# Side-chain swaps in a minibinder for an ArsR family regulator

The target is a putative ArsR family transcriptional regulator from Actinoplanes, or possibly one domain of it.

Target sequence: MSDDFKVTDPRTLRAYAHPLRVRLIGLLRSDGPMTATRAAAELDDNVPNCSFHLRQLAKYGFAERVPGADGRERPWRATAHTTSWDDDTDDPAMRAATDQLNSVLLGIFTQRAQDYLASRADEPAEWRAAAGFGDLLIHVTPDELRELDEQIQELAARFHHRATDPAARPAGSRPIQIIQMAIPRGPVPR

Starting binder: KDYEELYELLMDLDKEEFFEFIKFLEENGYAEGAKDDDDALSKLTDEQFEKVLEFVKKALEERENQ

Modelled complex:
Amino acid sequence: MSDDFKVTDPRTLRAYAHPLRVRLIGLLRSDGPMTATRAAAELDDNVPNCSFHLRQLAKYGFAERVPGADGRERPWRATAHTTSWDDDTDDPAMRAATDQLNSVLLGIFTQRAQDYLASRADEPAEWRAAAGFGDLLIHVTPDELRELDEQIQELAARFHHRATDPAARPAGSRPIQIIQMAIPRGPVPR
Amino acid sequence: KDYEELYELLMDLDKEEFFEFIKFLEENGYAEGAKDDDDALSKLTDEQFEKVLEFVKKALEERENQ
């Protein structure tokens, strides 16, 4: 129910740094609450494996059981809409956990991009025109880059209520993932 | 039945132990007609619940002794 789960502990961050666990939390945020059975079907994985990873997510505070409509089944829900962490740290364990998570995220993002390329020809023309890949090369300071990221998040914030309120989603809307990779190129300035 | 205790203990199982727990449910017929382990647990009788709880506690105790 919270907006953000800020992770400050390397053990907790490593619990998130797993391909299936990242996918499970993403699924719960978009379509939850749901049972392990439904999650396994959505992710094309087996039920015991999904159940195990959901319990690991719950152990570290990413997911929780909620009452089912009939009181028998207790589906899973994400505890927050987003996950954040601070990777500006001298702690070697936190640095290693951040590297592991970034590697997992890069793999997931790459696969999603490849999946879109494989199916793009079958998309309606208006979705092909709106969606796609792009990059920018800009020359900014660290403060200017941070300010740009904040402005992008502010622009997206007008859609945040749709995450938990399906009735607020316009007909024809789709979940859109905006993958943002702002990486330095070239040497540190002199 | 104290399902809160069992659910907390299940979170402490490692992957191999968790899959042994699933196998235990299947071998004893506790998973029949169930969609997943949560569904199976919801259908246990009091006697079956105590046997499942004992199994999970023993698995965790055996890890501590290794």

All structures and outcomes here are computed, and none has been measured in an experiment.

## The binder's loops and first helix

The first variant puts isoleucine in place of Leu13, a binder loop residue that only grazes target Phe52 and Gln56. Predicted binding is reduced. Isoleucine is just as peripheral, and binder Asp38 loses a hydrogen bond to target Trp76, but these contacts offer no clear explanation.

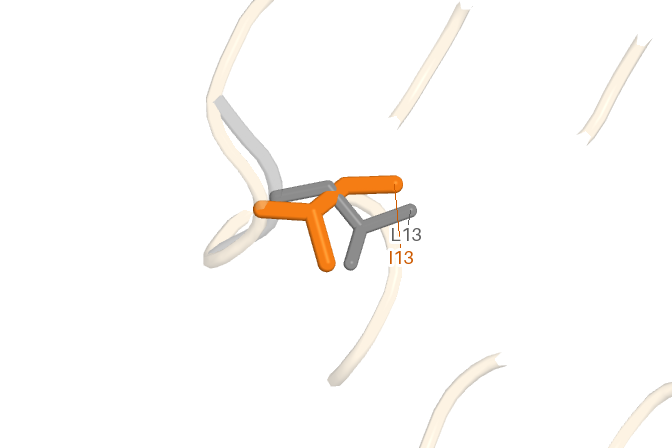
Isoleucine (orange) in place of Leu13 (gray), with no target residue, blue in the close-ups, near enough to draw. The close-ups each come from a single predicted structure, whose polar contacts are dashed; only those that persist from model to model count as bonds in the text.

Next comes serine in place of Lys35, a loop residue that rests against target Thr37, hydrogen-bonds to it through the backbone and forms a salt bridge with target Glu73. Predicted binding is about the same, and the starting design remains the incumbent. Serine keeps the Thr37 contacts, so the lost salt bridge seems dispensable.

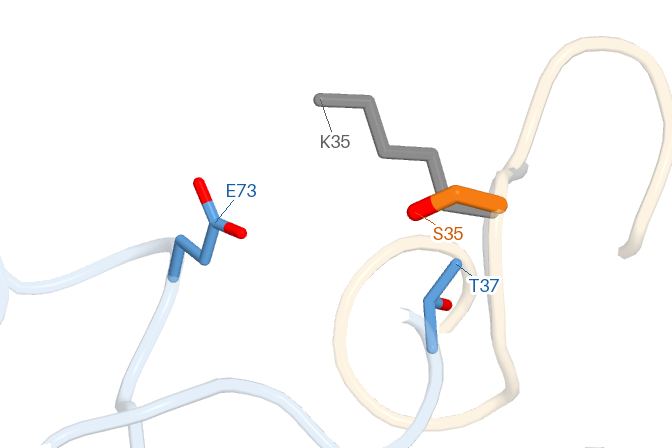
Serine in place of Lys35, with target Thr37 and Glu73.

Back at the edge of target Phe52 and Gln56, tyrosine goes in place of Leu13. This variant scores below the incumbent. The ring gains no contact, and any cost may lie in how the loop accommodates it.

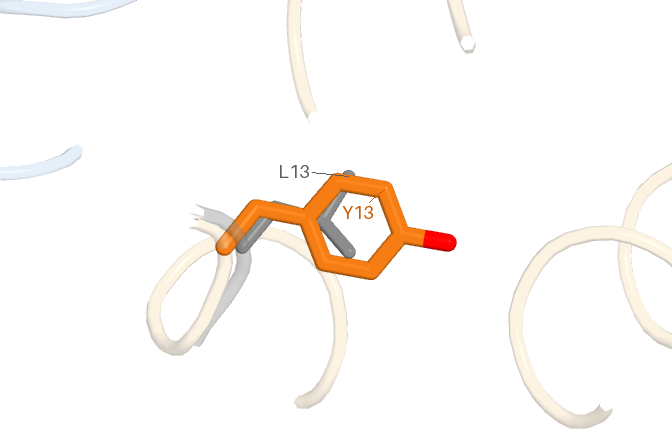
Tyrosine in place of Leu13, with no target residue near enough to draw.

In helix 1, tryptophan is tried in place of Leu10, which lies against target Arg55. The variant is far less likely to bind, by the model, and has no reliable placement on the target. Perhaps the indole is too bulky for the space beside the arginine.

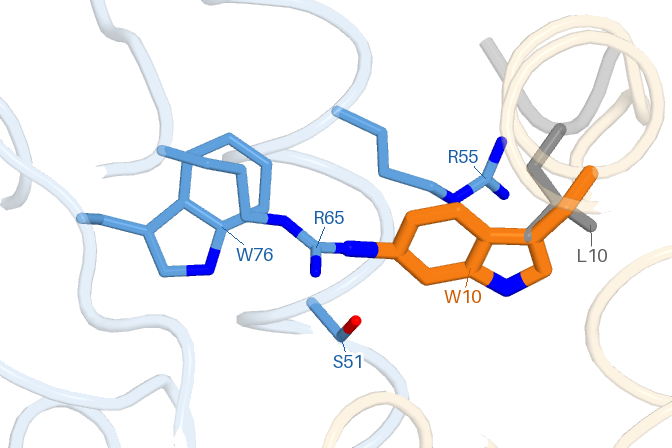
Tryptophan in place of Leu10, with target Ser51, Arg55, Arg65 and Trp76.

One variant combines glutamate in place of Met11 with tyrosine in place of Phe19, in helix 2. The methionine leans on target Arg55, Ala58 and Lys59, with a backbone hydrogen bond to Gln56; the phenylalanine covers target Pro48 and Asn49. The pair comes out about level in the prediction and is not kept. Glu11 preserves methionine's contacts, while Tyr19 stays on Pro48 and hydrogen-bonds to target Asn46 and the Asn49 backbone. Binder Asp38 stops packing against target Arg65. Both swaps may be tolerated, or their effects may cancel.

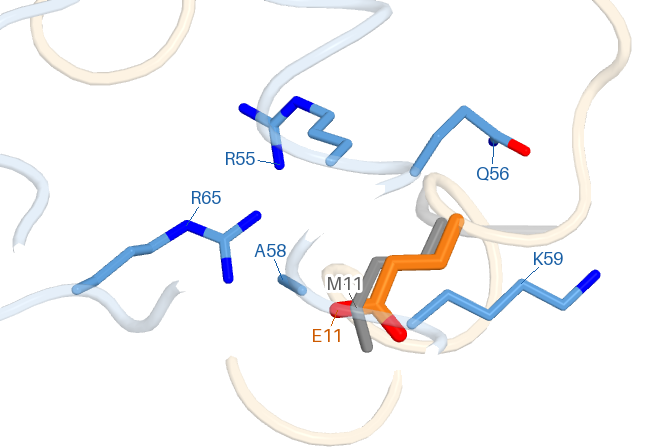
Glutamate in place of Met11, with target Arg55, Gln56, Ala58, Lys59 and Arg65.

## Around the target's Arg72, Arg55 and Lys59

Glutamine in place of the peripheral Leu13 comes together with glutamate in place of Lys43, a helix 3 residue close to the like charge of target Arg72. The result is a large predicted loss, with no dependable bound structure. Reversing that charge looks sensible electrostatically, but either swap could be responsible for the loss.

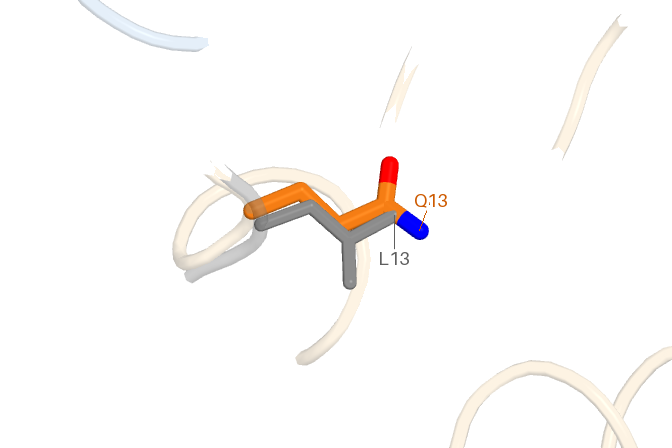
Glutamine in place of Leu13, laid onto the earlier design's pose, with no target residue near enough to draw.

Another pairing has glutamine in place of Lys35, the partner of target Thr37 and Glu73, and tyrosine in place of Lys43, near target Arg72. It falls far behind in the prediction, and the model cannot dock it with confidence. Serine's tolerance at 35 casts suspicion on position 43, though glutamine need not behave like serine.

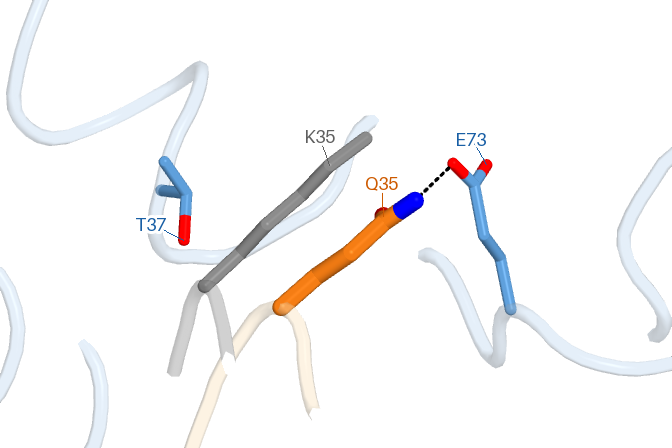
Glutamine in place of Lys35, with target Thr37 and Glu73.

Tyrosine in place of Leu10 changes the side chain resting on target Arg55. Predicted binding is sharply reduced, and the binder's position becomes uncertain. Taken with tryptophan, this suggests that the site suits a compact aliphatic group better than a large aromatic ring.

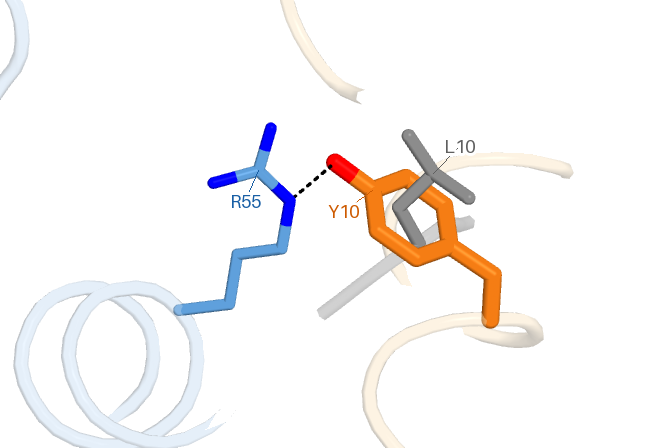
Tyrosine in place of Leu10, with target Arg55.

Neighbours then change together: glutamate in place of Asp12, which forms a salt bridge with target Lys59, and valine in place of Leu13, at the fringe of target Phe52 and Gln56. This variant comes out ahead in the prediction and becomes the incumbent, carrying both swaps forward. Glu12 keeps the bridge and Val13 remains marginal. Elsewhere, binder Ser42 settles against target Arg72, and binder Lys35 loses its bridge to target Glu73. A small shift in seating may be involved, but neither swap can be credited alone.

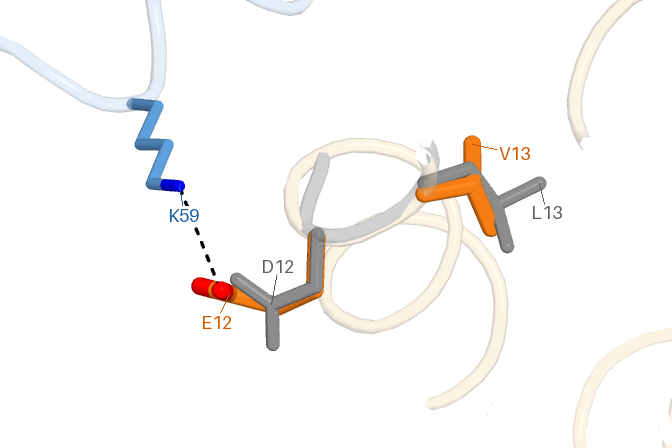
Glutamate in place of Asp12 and valine in place of Leu13, with target Lys59.

## The Pro48 patch and nearby charged contacts

On this new background, valine goes in place of Phe19, whose ring lies over target Pro48 and Asn49. The variant scores below the incumbent. Valine makes no lasting target contact, and the bond from binder Asp38 to target Trp76 is lost. The short side chain probably cannot reach the proline, a good packing partner for aromatic rings.

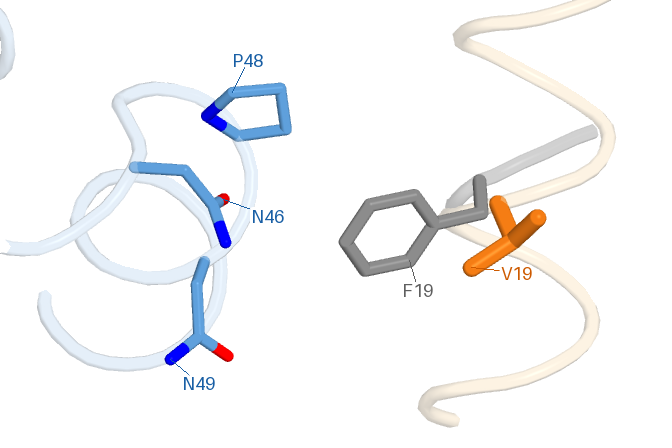
Valine in place of Phe19, with target Asn46, Pro48 and Asn49.

Tyrosine in place of Phe19, over that same patch, is now paired with glutamate in place of Asp39, a helix 3 residue near the like charge of target Glu73. Predicted binding is essentially unchanged, so the incumbent stays. Tyr19 again covers Pro48 and hydrogen-bonds to target Asn46 and the Asn49 backbone. Glu39 has no stable partner, and binder Ser42 leaves target Arg72. Keeping a ring at 19 seems to matter more than adding hydrogen bonds, which must compete with water.

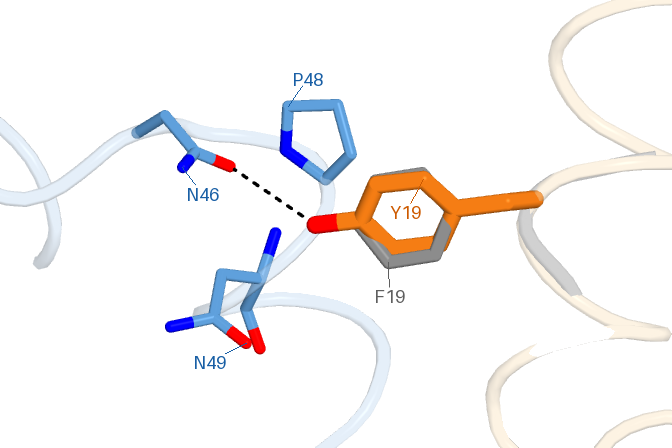
Tyrosine in place of Phe19, with target Asn46, Pro48 and Asn49.

Threonine in place of Asp37 alters a helix 3 residue that hydrogen-bonds to target Ser51 and forms a salt bridge with target Arg55. By the model, the variant is much less likely to bind, and no convincing complex emerges. Threonine is neutral and branched, so it probably cannot reproduce the carboxylate's hold on both partners.

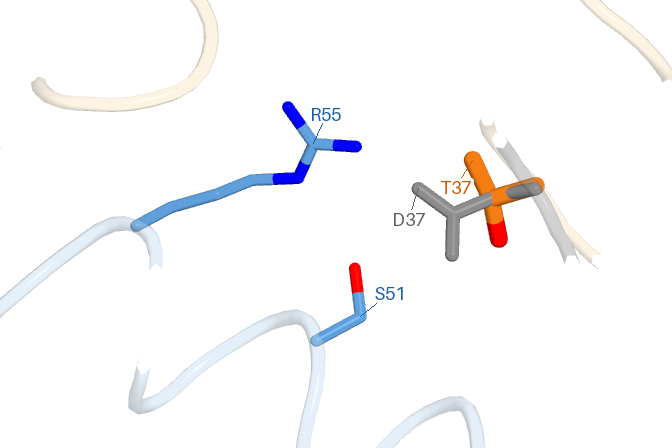
Threonine in place of Asp37, with target Ser51 and Arg55.

Glutamine in place of Glu12 takes the charge from the partner of target Lys59. The variant scores about the same as the incumbent and is set aside. Gln12 has no persistent target contact, and binder Ser42 loses touch with target Arg72. Neither that packing nor the Lys59 bridge appears to be worth much.

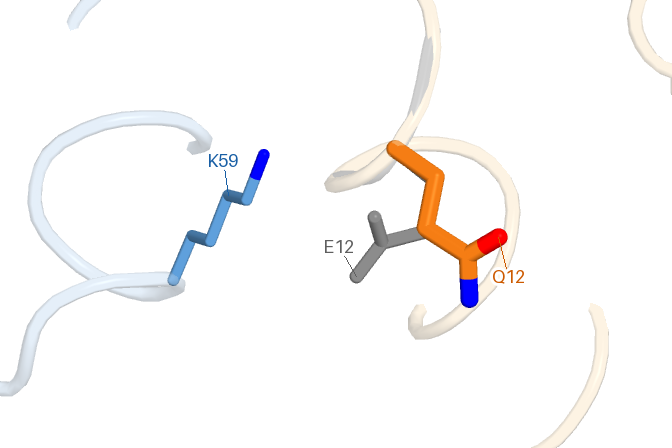
Glutamine in place of Glu12, with target Lys59.

The next variant has lysine in place of Asp14, a loop residue just brushing target Phe52, and aspartate in place of Phe18, which nestles among target Pro48, Ser51, Phe52 and Arg55. The predicted loss is large, and the binding mode is left unresolved. Trading a well-packed ring for a small charged group is the likelier cause, although the lysine may contribute.

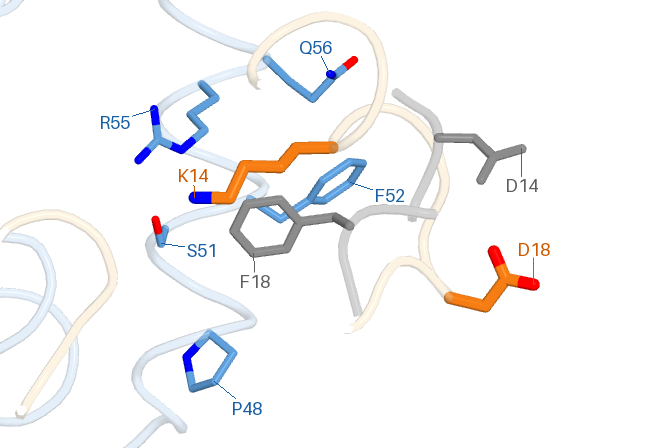
Aspartate in place of Phe18 and lysine in place of Asp14, laid onto the earlier design's pose, with target Pro48, Ser51, Phe52, Arg55 and Gln56.

## The target's loop at Glu73 and its surrounding arginines

Glutamate in place of Val13, still skirting target Phe52 and Gln56, accompanies phenylalanine in place of Lys43, now only lightly touching target Arg72. The variant scores far below the incumbent, without a trustworthy pose. Each replacement of Lys43 has gone this way, but always alongside another swap. Such slight contacts do not explain the loss, which might arise within the binder's own fold.

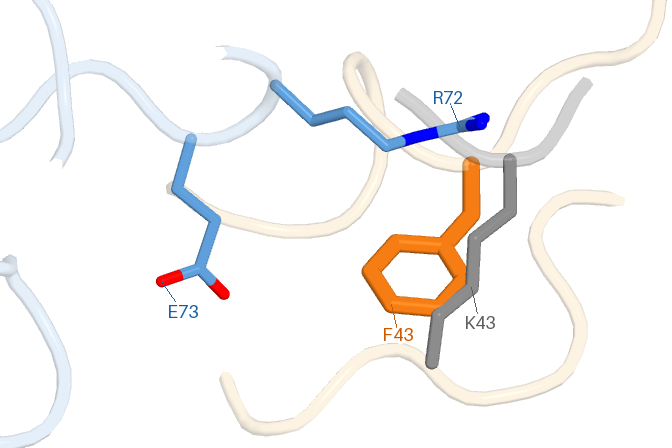
Phenylalanine in place of Lys43, laid onto the earlier design's pose, with target Arg72 and Glu73.

Arginine in place of Asp39 reverses the charge facing target Glu73. This one comes out behind in the prediction. Arg39 does pack against Glu73 and form a salt bridge, but binder Asp36 loses its hydrogen bond to the target's Thr37 backbone, and binder Asp38 its bond to target Trp76. The new pairing may disturb its neighbours, or a positive charge may be unwelcome near so many target arginines.

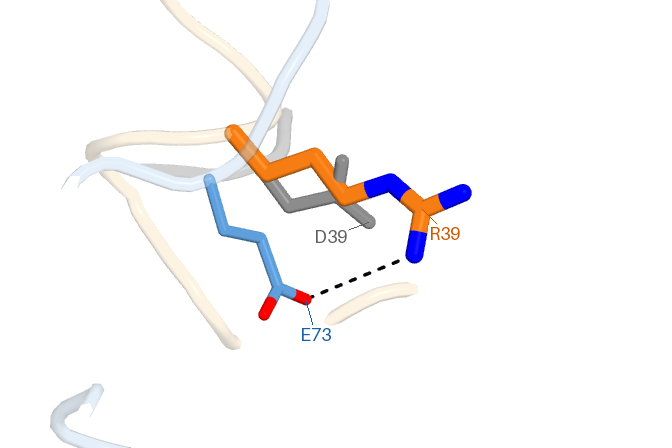
Arginine in place of Asp39, with target Glu73.

Glutamate in place of Asp39, beside target Glu73, is then tried alone. Predicted binding is about unchanged, and the incumbent stands. Glu39 merely skims target Arg72, so either acid seems acceptable here. The bond from binder Asp38 to target Trp76 disappears again, which argues against it as the cause of earlier losses.

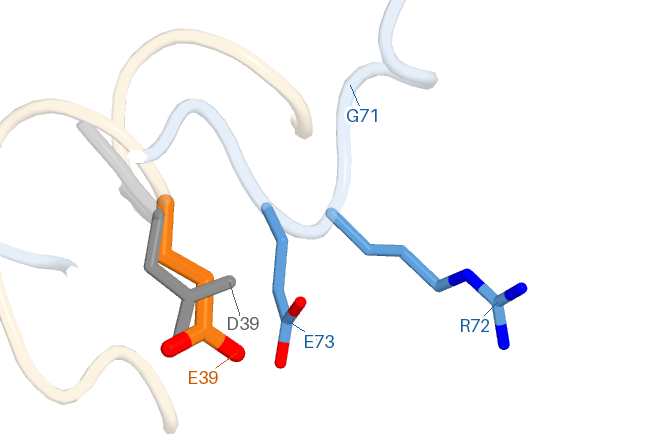
Glutamate in place of Asp39, with target Gly71, Arg72 and Glu73.

In helix 1, aspartate goes in place of Tyr7, whose ring rests on target Arg65. Predicted binding is improved, and this variant becomes the incumbent. Asp7 forms salt bridges with target Arg55, Arg65 and Arg74, and Arg74 also gains packing from binder Tyr3 and a bridge from binder Asp38. Binder Met11 comes off Arg55, Asp38 loses its bond to target Trp76, and binder Asp39 no longer sits close to target Glu73. A carboxylate among clustered arginines probably offers more than a ring against one of them.

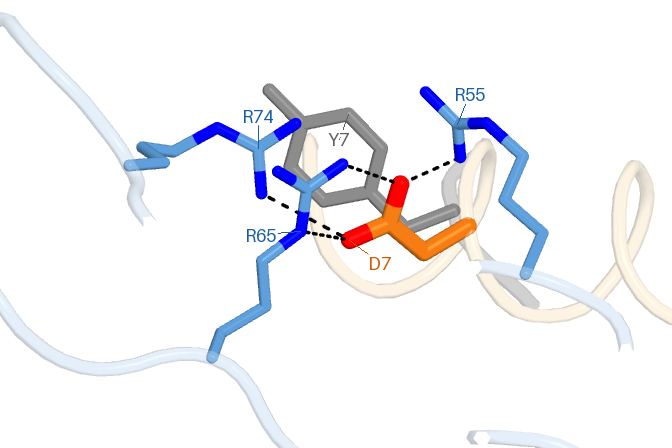
Aspartate in place of Tyr7, with target Arg55, Arg65 and Arg74.

## The whole interface

The best design overall carries Asp7, Glu12 and Val13. It comes out far ahead of the start in the prediction, and its interface is modelled with confidence.

Final binder: KDYEELDELLMEVDKEEFFEFIKFLEENGYAEGAKDDDDALSKLTDEQFEKVLEFVKKALEERENQ

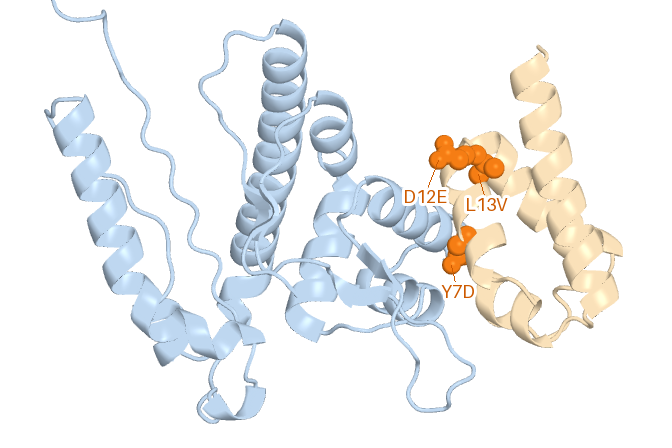
The final complex, with the target pale blue, the binder pale orange and the side chains that differ from the start as orange spheres.

The predictions favor acidic side chains facing the target's Arg55, Arg65 and Arg74, supplied by binder positions 7, 37 and 38. Single swaps support aspartate at 7 and 37, while the case for 38 rests on its contacts. Binder Lys35 and Asp36 hold target Thr37, partly through backbone bonds, and serine also serves at 35.

They also favor nonpolar packing alongside those charges: leucine at binder position 10 against target Arg55, phenylalanine at 18 beside target Pro48 and Phe52, and phenylalanine or tyrosine at 19 over Pro48. Salt bridges to target Lys59 and Glu73 appear optional.

The swaps to avoid, by the model, are large rings at 10, valine at 19, threonine at 37, arginine at 39 and, on evidence from a paired swap, aspartate at 18. Positions 13 and 43 call for caution despite their slight contact with the target, and the predictions favor keeping the best design's valine and lysine there.